Designing a minibinder against holo-[acyl-carrier-protein] synthase

The target was bacterial holo-[acyl-carrier-protein] synthase, the enzyme that attaches phosphopantetheine to acyl carrier protein. The site was a largely helical surface of mixed charged and hydrophobic residues, bordered by a strand and a glycine-rich loop.

Target sequence: MIIGVGTDLVEIARIAQSIERLGERFIDRILTAAEKERWSEISNLEKANSFVAKRFAAKEAAVKALGTGIGLGVSFQHFNVSNLPSGQPVLTVDESIIARYDFPVSWHLSLTDEKAYAQAFVILESK

Starting 82-residue binder: SRRKRRVLRDLSEIKAEARRSPRGDEPDYDFVMTLVDRAAAVLFRAVGPDGYVDRHLDLIETMAGGDEAYLDYISRIERRLQ

Structure prediction before any mutation:
Amino acid sequence: MIIGVGTDLVEIARIAQSIERLGERFIDRILTAAEKERWSEISNLEKANSFVAKRFAAKEAAVKALGTGIGLGVSFQHFNVSNLPSGQPVLTVDESIIARYDFPVSWHLSLTDEKAYAQAFVILESK
Amino acid sequence: SRRKRRVLRDLSEIKAEARRSPRGDEPDYDFVMTLVDRAAAVLFRAVGPDGYVDRHLDLIETMAGGDEAYLDYISRIERRLQ
């Protein structure tokens, strides 16, 4: 049963501006330690900014699917985006978020980008 | 509307807490992050998911300007909701 869906579209240039103005404070708010490590290995600036934009969009879509937004015990750090060997993105959600449900849940994530934008789509469903 | 009045009350309470909290000579960035998170939750209720993301980025960016930028941003949201 689908509990929620969320989508988000973010302009990569806005993310680039936030990184320029806030530096590591923005990165540390949005990315987990594991994601930050991957981000730091990207030498191409455009790809590095897109990496952050995709994670921002993914986590915003996730909290829309959750129905809460960020805040009140829900933070960007509760969500981690990794990839399978195939390149498929995987969303992993902290136990404190999952514990809100007294049944098992599954999270599904799709990511895409164009030159100017990153887009995420998230489905939250009961198993 | 009833929803608008509740949002304005919640924003006013967040601002009051920010003004009452001692900061000394150094900003308490953990405390500022807590206020940003609380304001983000109110913003989500106020504008809904469709208008939320751009304004959420604006809110996060107030961290670059310190506590005054945060309080000024909240005041601007309050005025727009009037």

The binder met this site with its second and third helices and the loop between them. All structures and binding effects here were computed, and none was measured.

Candidate 1 made three changes in binder helix 2: T34->D, D37->S and F44->W. T34 had no steady contact, D37 formed a salt bridge with target R29, and F44 lay against target G67, T68 and G69. Predicted affinity was lower. W44 added contact with target K64 and a hydrogen bond to the G67 backbone, but S37 offered R29 only a hydrogen bond, and binder P49 lost its backbone bond to K64. The losses may have outweighed the gains.

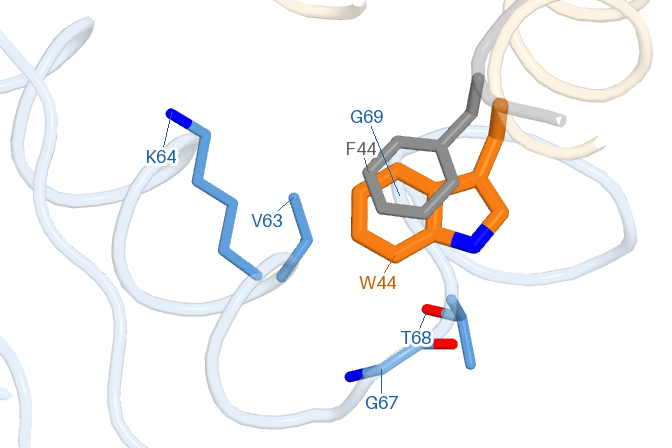
F44->W beside target K64 and G67 to G69, with the old side chain gray, the new one orange and target residues blue. Here and below, any dashes link polar atoms that lie close in one sampled model; only those that persist from model to model count as bonds in the text.

Candidate 2 combined Y29->N in helix 2 with L57->N in helix 3. Y29 had rested on target R25, and L57 against target R14, I15, F26 and F56. The pair was predicted to weaken binding greatly, and no reliable pose emerged. A polar amide probably suited leucine's largely hydrophobic surroundings poorly.

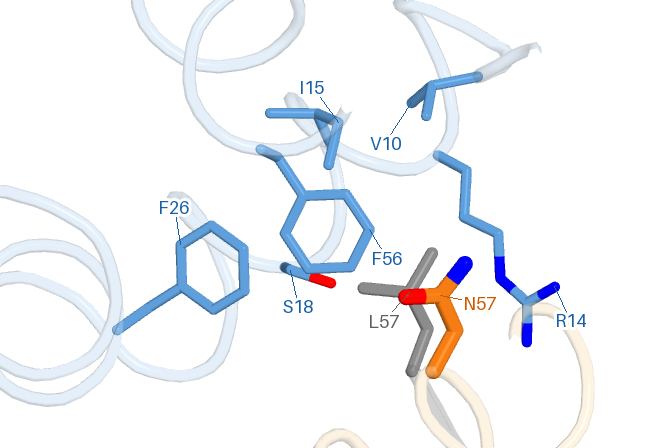
L57->N near target R14, I15, F26 and F56.

Candidate 3 carried L57->P, T62->S and G65->A, all in helix 3, where only L57 of the three had steadily touched the target. It came out far behind in the prediction, with its placement uncertain. Proline lacks a backbone NH and may have distorted the helix.

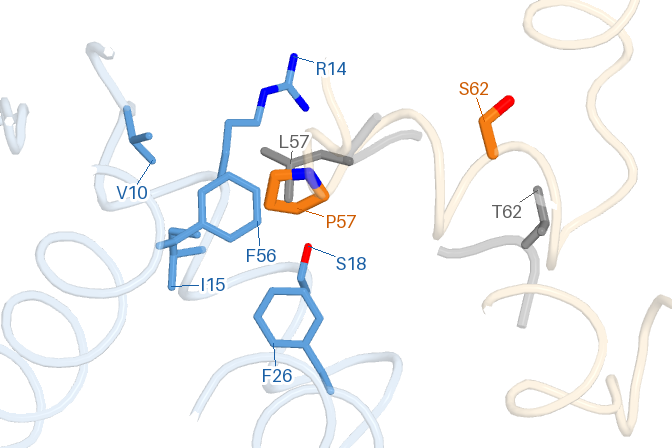
L57->P and T62->S, with target R14, I15, F26 and F56.

Candidate 4 introduced Y29->D, V53->Y and L57->E. Besides the residues facing target R25 and the hydrophobic patch, this replaced a helix 3 valine lying against target D8, F56 and E60. The modelled interface deteriorated sharply, leaving no dependable pose. Burying a glutamate or crowding in a tyrosine could each have been costly.

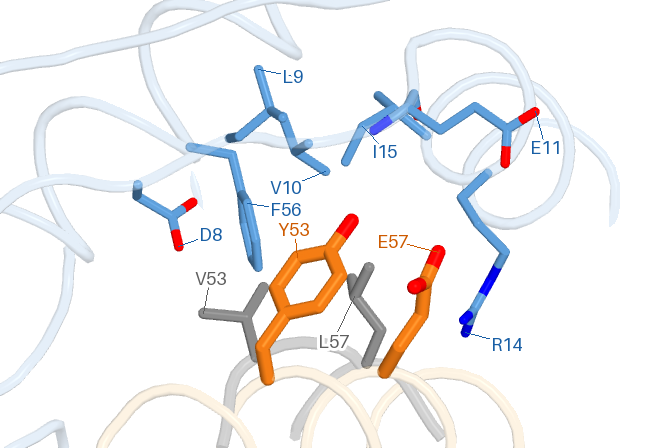
V53->Y and L57->E laid onto the earlier pose, near target D8, R14, I15 and F56.

Candidate 5 tried D37->Q, R45->D and L57->F, replacing the salt-bridge partner of target R29, a helix 2 arginine without steady contact, and the leucine beside target I15. The set was predicted to be very damaging and could not be placed with confidence. Phenylalanine may have been too bulky despite being hydrophobic, although the other changes clouded that reading.

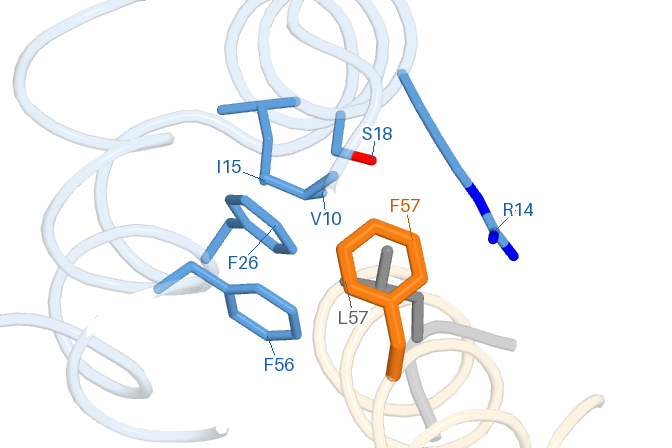
L57->F near target I15, F26 and F56.

Candidate 6 brought A40->R to helix 2, and Y52->F and H56->L to helix 3. A40 had grazed target I70, and Y52 hydrogen-bonded to that residue's backbone. H56 bonded to target E60 while resting on I70 and F76. Predicted affinity was much lower, with no trustworthy pose. Neither phenylalanine nor leucine could supply those side-chain hydrogen bonds, a plausible cause.

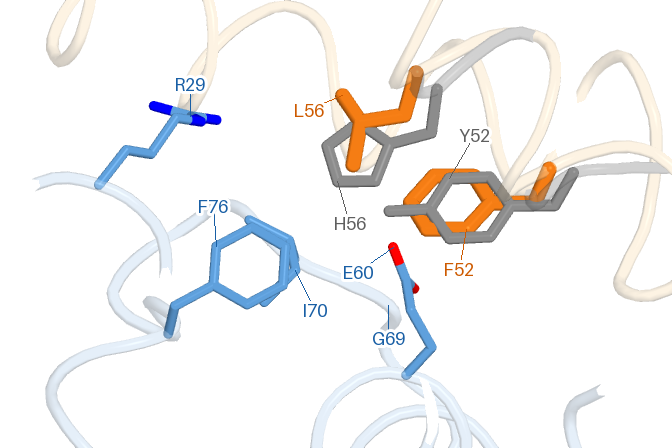
H56->L and Y52->F laid onto the earlier pose, near target E60, I70 and F76.

Candidate 7 paired P49->Y in the loop with D58->R in helix 3. P49 had touched target K64 and bonded to it through the backbone, while D58 formed a salt bridge with target R14. It came out behind in the prediction, and its pose was uncertain. Setting one arginine against another probably replaced attraction with repulsion.

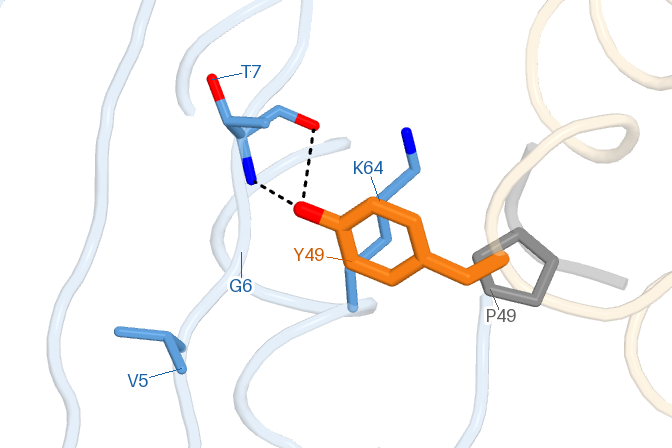
P49->Y near target V5, G6, T7 and K64.

Candidate 8 made Y29->F, facing target R25, and I60->F, where the helix 3 isoleucine had touched target F26, R29 and F76. These changes were predicted to weaken binding. F29 stayed on R25, and F60 contacted target L22, F26, R29, I30 and F56. However, binder A41 and P49 lost their backbone bonds to target I70 and K64, suggesting that the larger residue had shifted the binder.

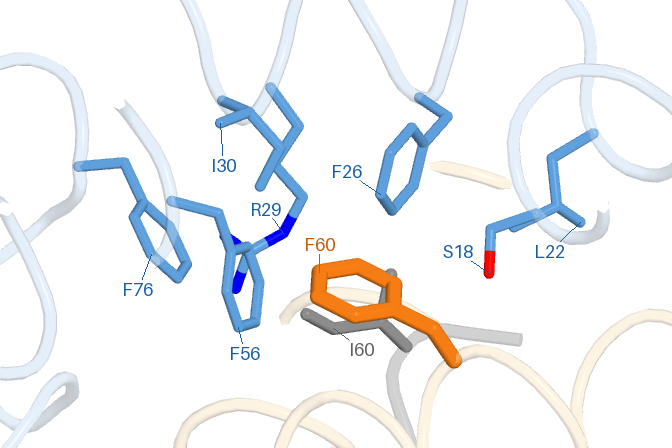
I60->F among target L22, F26, R29, I30 and F56.

Candidate 9 combined M33->F, F44->W and V53->S. M33, in helix 2, had only brushed target R29, F44 covered the glycine-rich loop, and V53 sat against target D8, F56 and E60. Predicted affinity was much higher, and this became the running best. F33 lay against target R25 and R29, W44 again reached K64 and bonded to the G67 backbone, and S53 hydrogen-bonded to D8 and E60. A hydroxyl plausibly suited those carboxylates better than valine had. No change could be credited alone, and W44 had also appeared in the unsuccessful candidate 1.

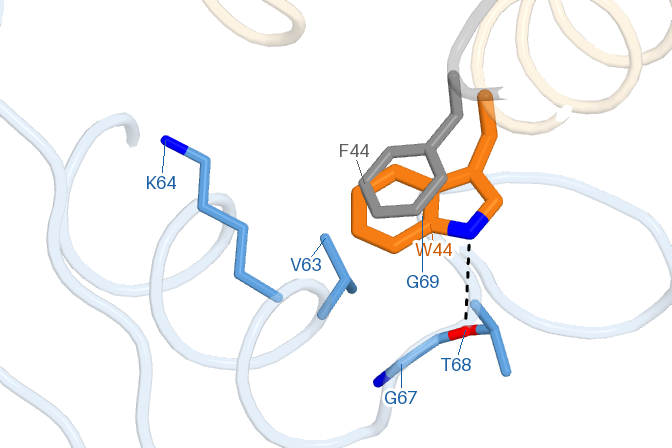
F44->W against target K64, G67, T68 and G69.

Candidate 10 added Y29->F and T62->S to this new background, where Y29 touched target R25 and T62 had no steady partner. The modelled interface deteriorated. F29 kept its contact, while binder D54 lost a backbone bond to target R14. The contacts offered little further explanation.

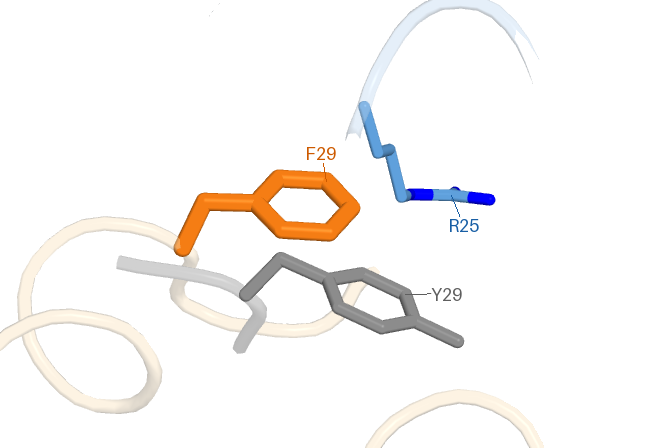
Y29->F beside target R25.

Candidate 11 tested V7->A in helix 1 and G65->A in helix 3, where neither residue steadily touched the target. Both together were predicted to be tolerated, with binding about unchanged, and the running best stayed. Neither alanine gained a partner, which probably explained the indifference, although binder I60 lost contact with target R29 and F76.

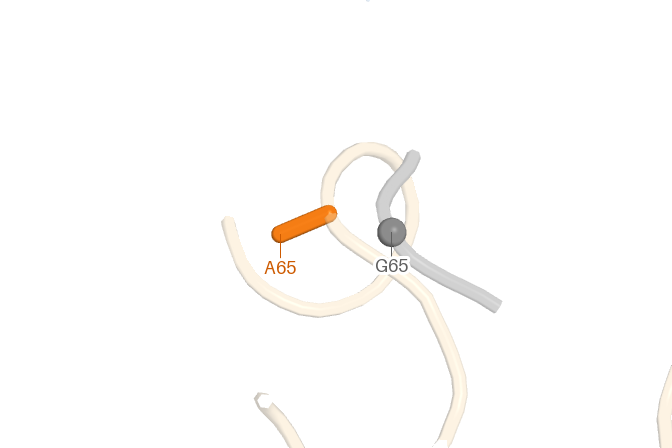
G65->A, with no target residue close enough to be drawn.

Candidate 12 made D37->L and A40->V, replacing the salt bridge to target R29 and a small contact with target I70. It came out far behind in the prediction. Both new side chains merely skimmed I70, and binder A41 lost its backbone bond to I70 and its contacts with G71 and L72. Branched side chains may have held helix 2 away from that target loop.

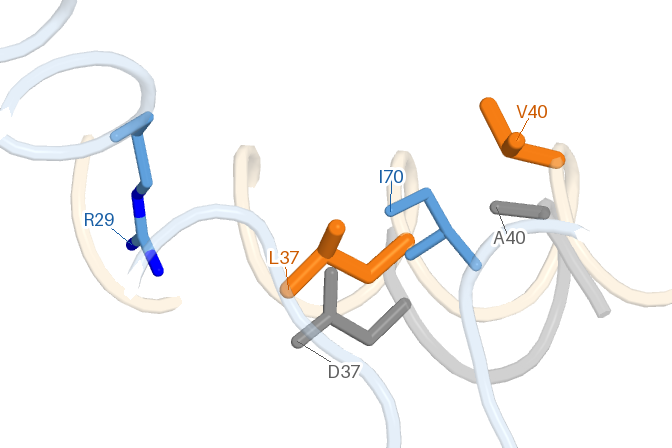
D37->L and A40->V near target R29 and I70.

Candidate 13 paired Y29->F with D37->S, at the residues touching target R25 and R29 respectively. The pair was predicted to strengthen binding and became the running best. F29 now nestled among target L22, R25, F26 and R29, and S37 touched I70. Binder D30 took over the salt bridge to R29 and F33 reached target I30, although A41 and W44 lost their hydrogen bonds to the target loop. Both changes had featured in losing candidates, so the gain probably depended on their combination, perhaps with F33, letting helix 2 settle differently.

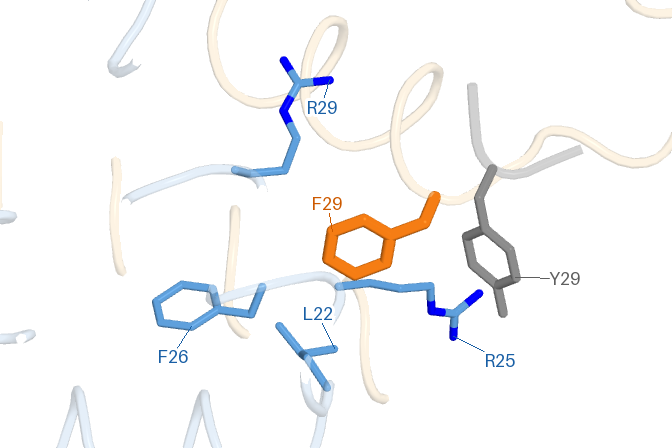
Y29->F among target L22, R25, F26 and R29.

Candidate 14 introduced T34->D and M63->F. T34 by now hydrogen-bonded to target R29, while M63, in helix 3, lightly touched target L22. Predicted affinity was much lower. D34 formed a salt bridge with R29 and F63 rested on L22, but binder F29 lost target F26, F33 lost I30, and D30 lost its backbone bond to R29. The new contacts apparently disturbed more valuable ones.

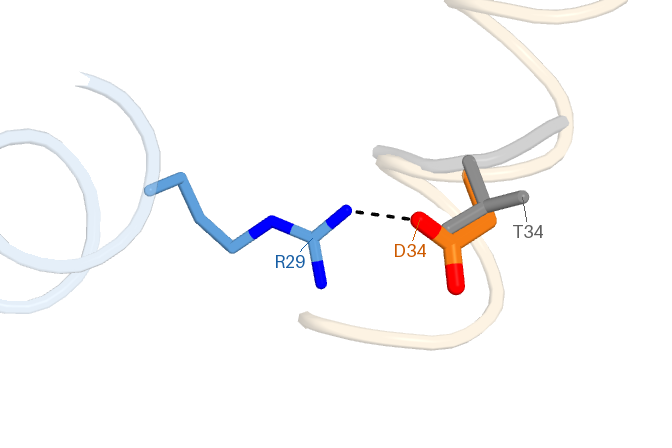
T34->D beside target R29.

Candidate 15 carried R38->Q, A41->G and S53->L. In helix 2, R38 had touched target G71 and A41 target L72, while S53 bonded to target D8 and lay against E60. The set was predicted to be severely damaging. G41 restored the backbone bond to target I70, but Q38 scarcely reached G71, L53 found no steady partner, and binder Y52 lost its hold on G69 and I70. Leucine was probably a poor match for the acidic patch.

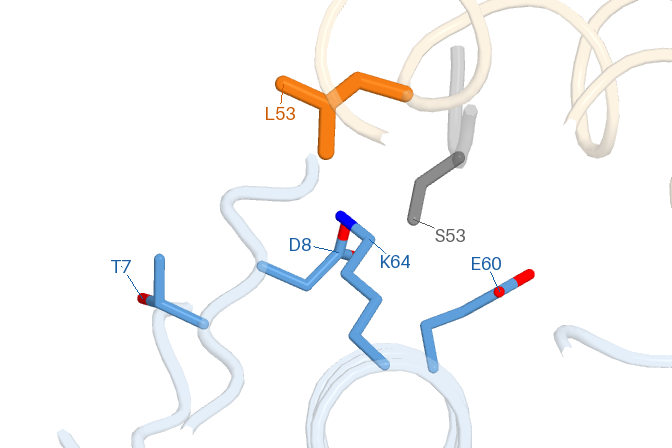
S53->L near target D8, E60 and K64.

Candidate 16 combined L57->P, T62->S and M63->F. L57 had contacted target R14, I15 and F56, T62 had no steady partner, and M63 grazed target L22. It came out far behind in the prediction, without a credible pose. Proline within the helix was again the likeliest cause.

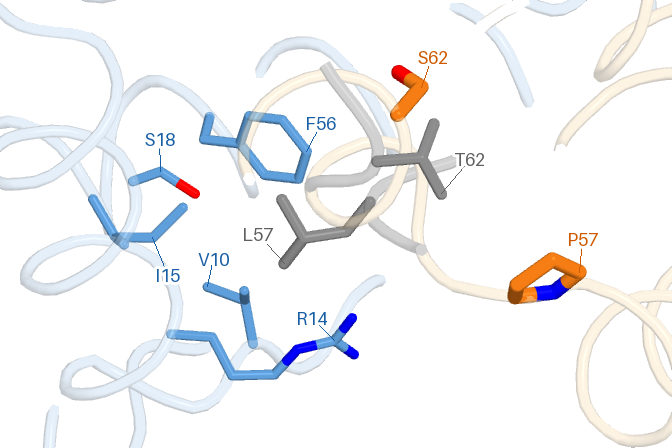
L57->P and T62->S laid onto the earlier pose, near target R14, I15 and F56.

The overall best was candidate 13, carrying Y29->F, M33->F, D37->S, F44->W and V53->S. It came out far ahead of the start in the prediction, with a confidently modelled interface.

Final sequence: SRRKRRVLRDLSEIKAEARRSPRGDEPDFDFVFTLVSRAAAVLWRAVGPDGYSDRHLDLIETMAGGDEAYLDYISRIERRLQ

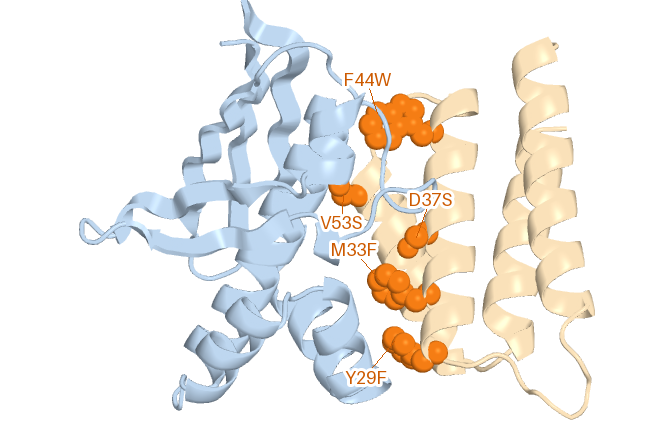
The final complex, with the target pale blue, the binder pale orange and side chains that differ from the start as orange spheres.

Against this target, the predictions favor leucine at binder position 57, beside target I15 and F56. Every replacement came in a candidate that fared far worse, though always alongside other changes. On helix 3 they also favor a small hydroxyl at 53 for target D8 and E60, hydrogen-bonding Y52 and H56 for the target I70 backbone and E60, and acids at 54, 58 and 61 around target R14. On helix 2 they favor phenylalanines at 29 and 33 against the target surface from L22 to I30, with D30 and T34 engaging R29, small residues at 37 and 40, and tryptophan at 44 over the glycine-rich loop. They argue against proline in helix 3, positive charge facing target R14, and extra bulk at binder positions 53, 60 and 63, even where it adds contacts.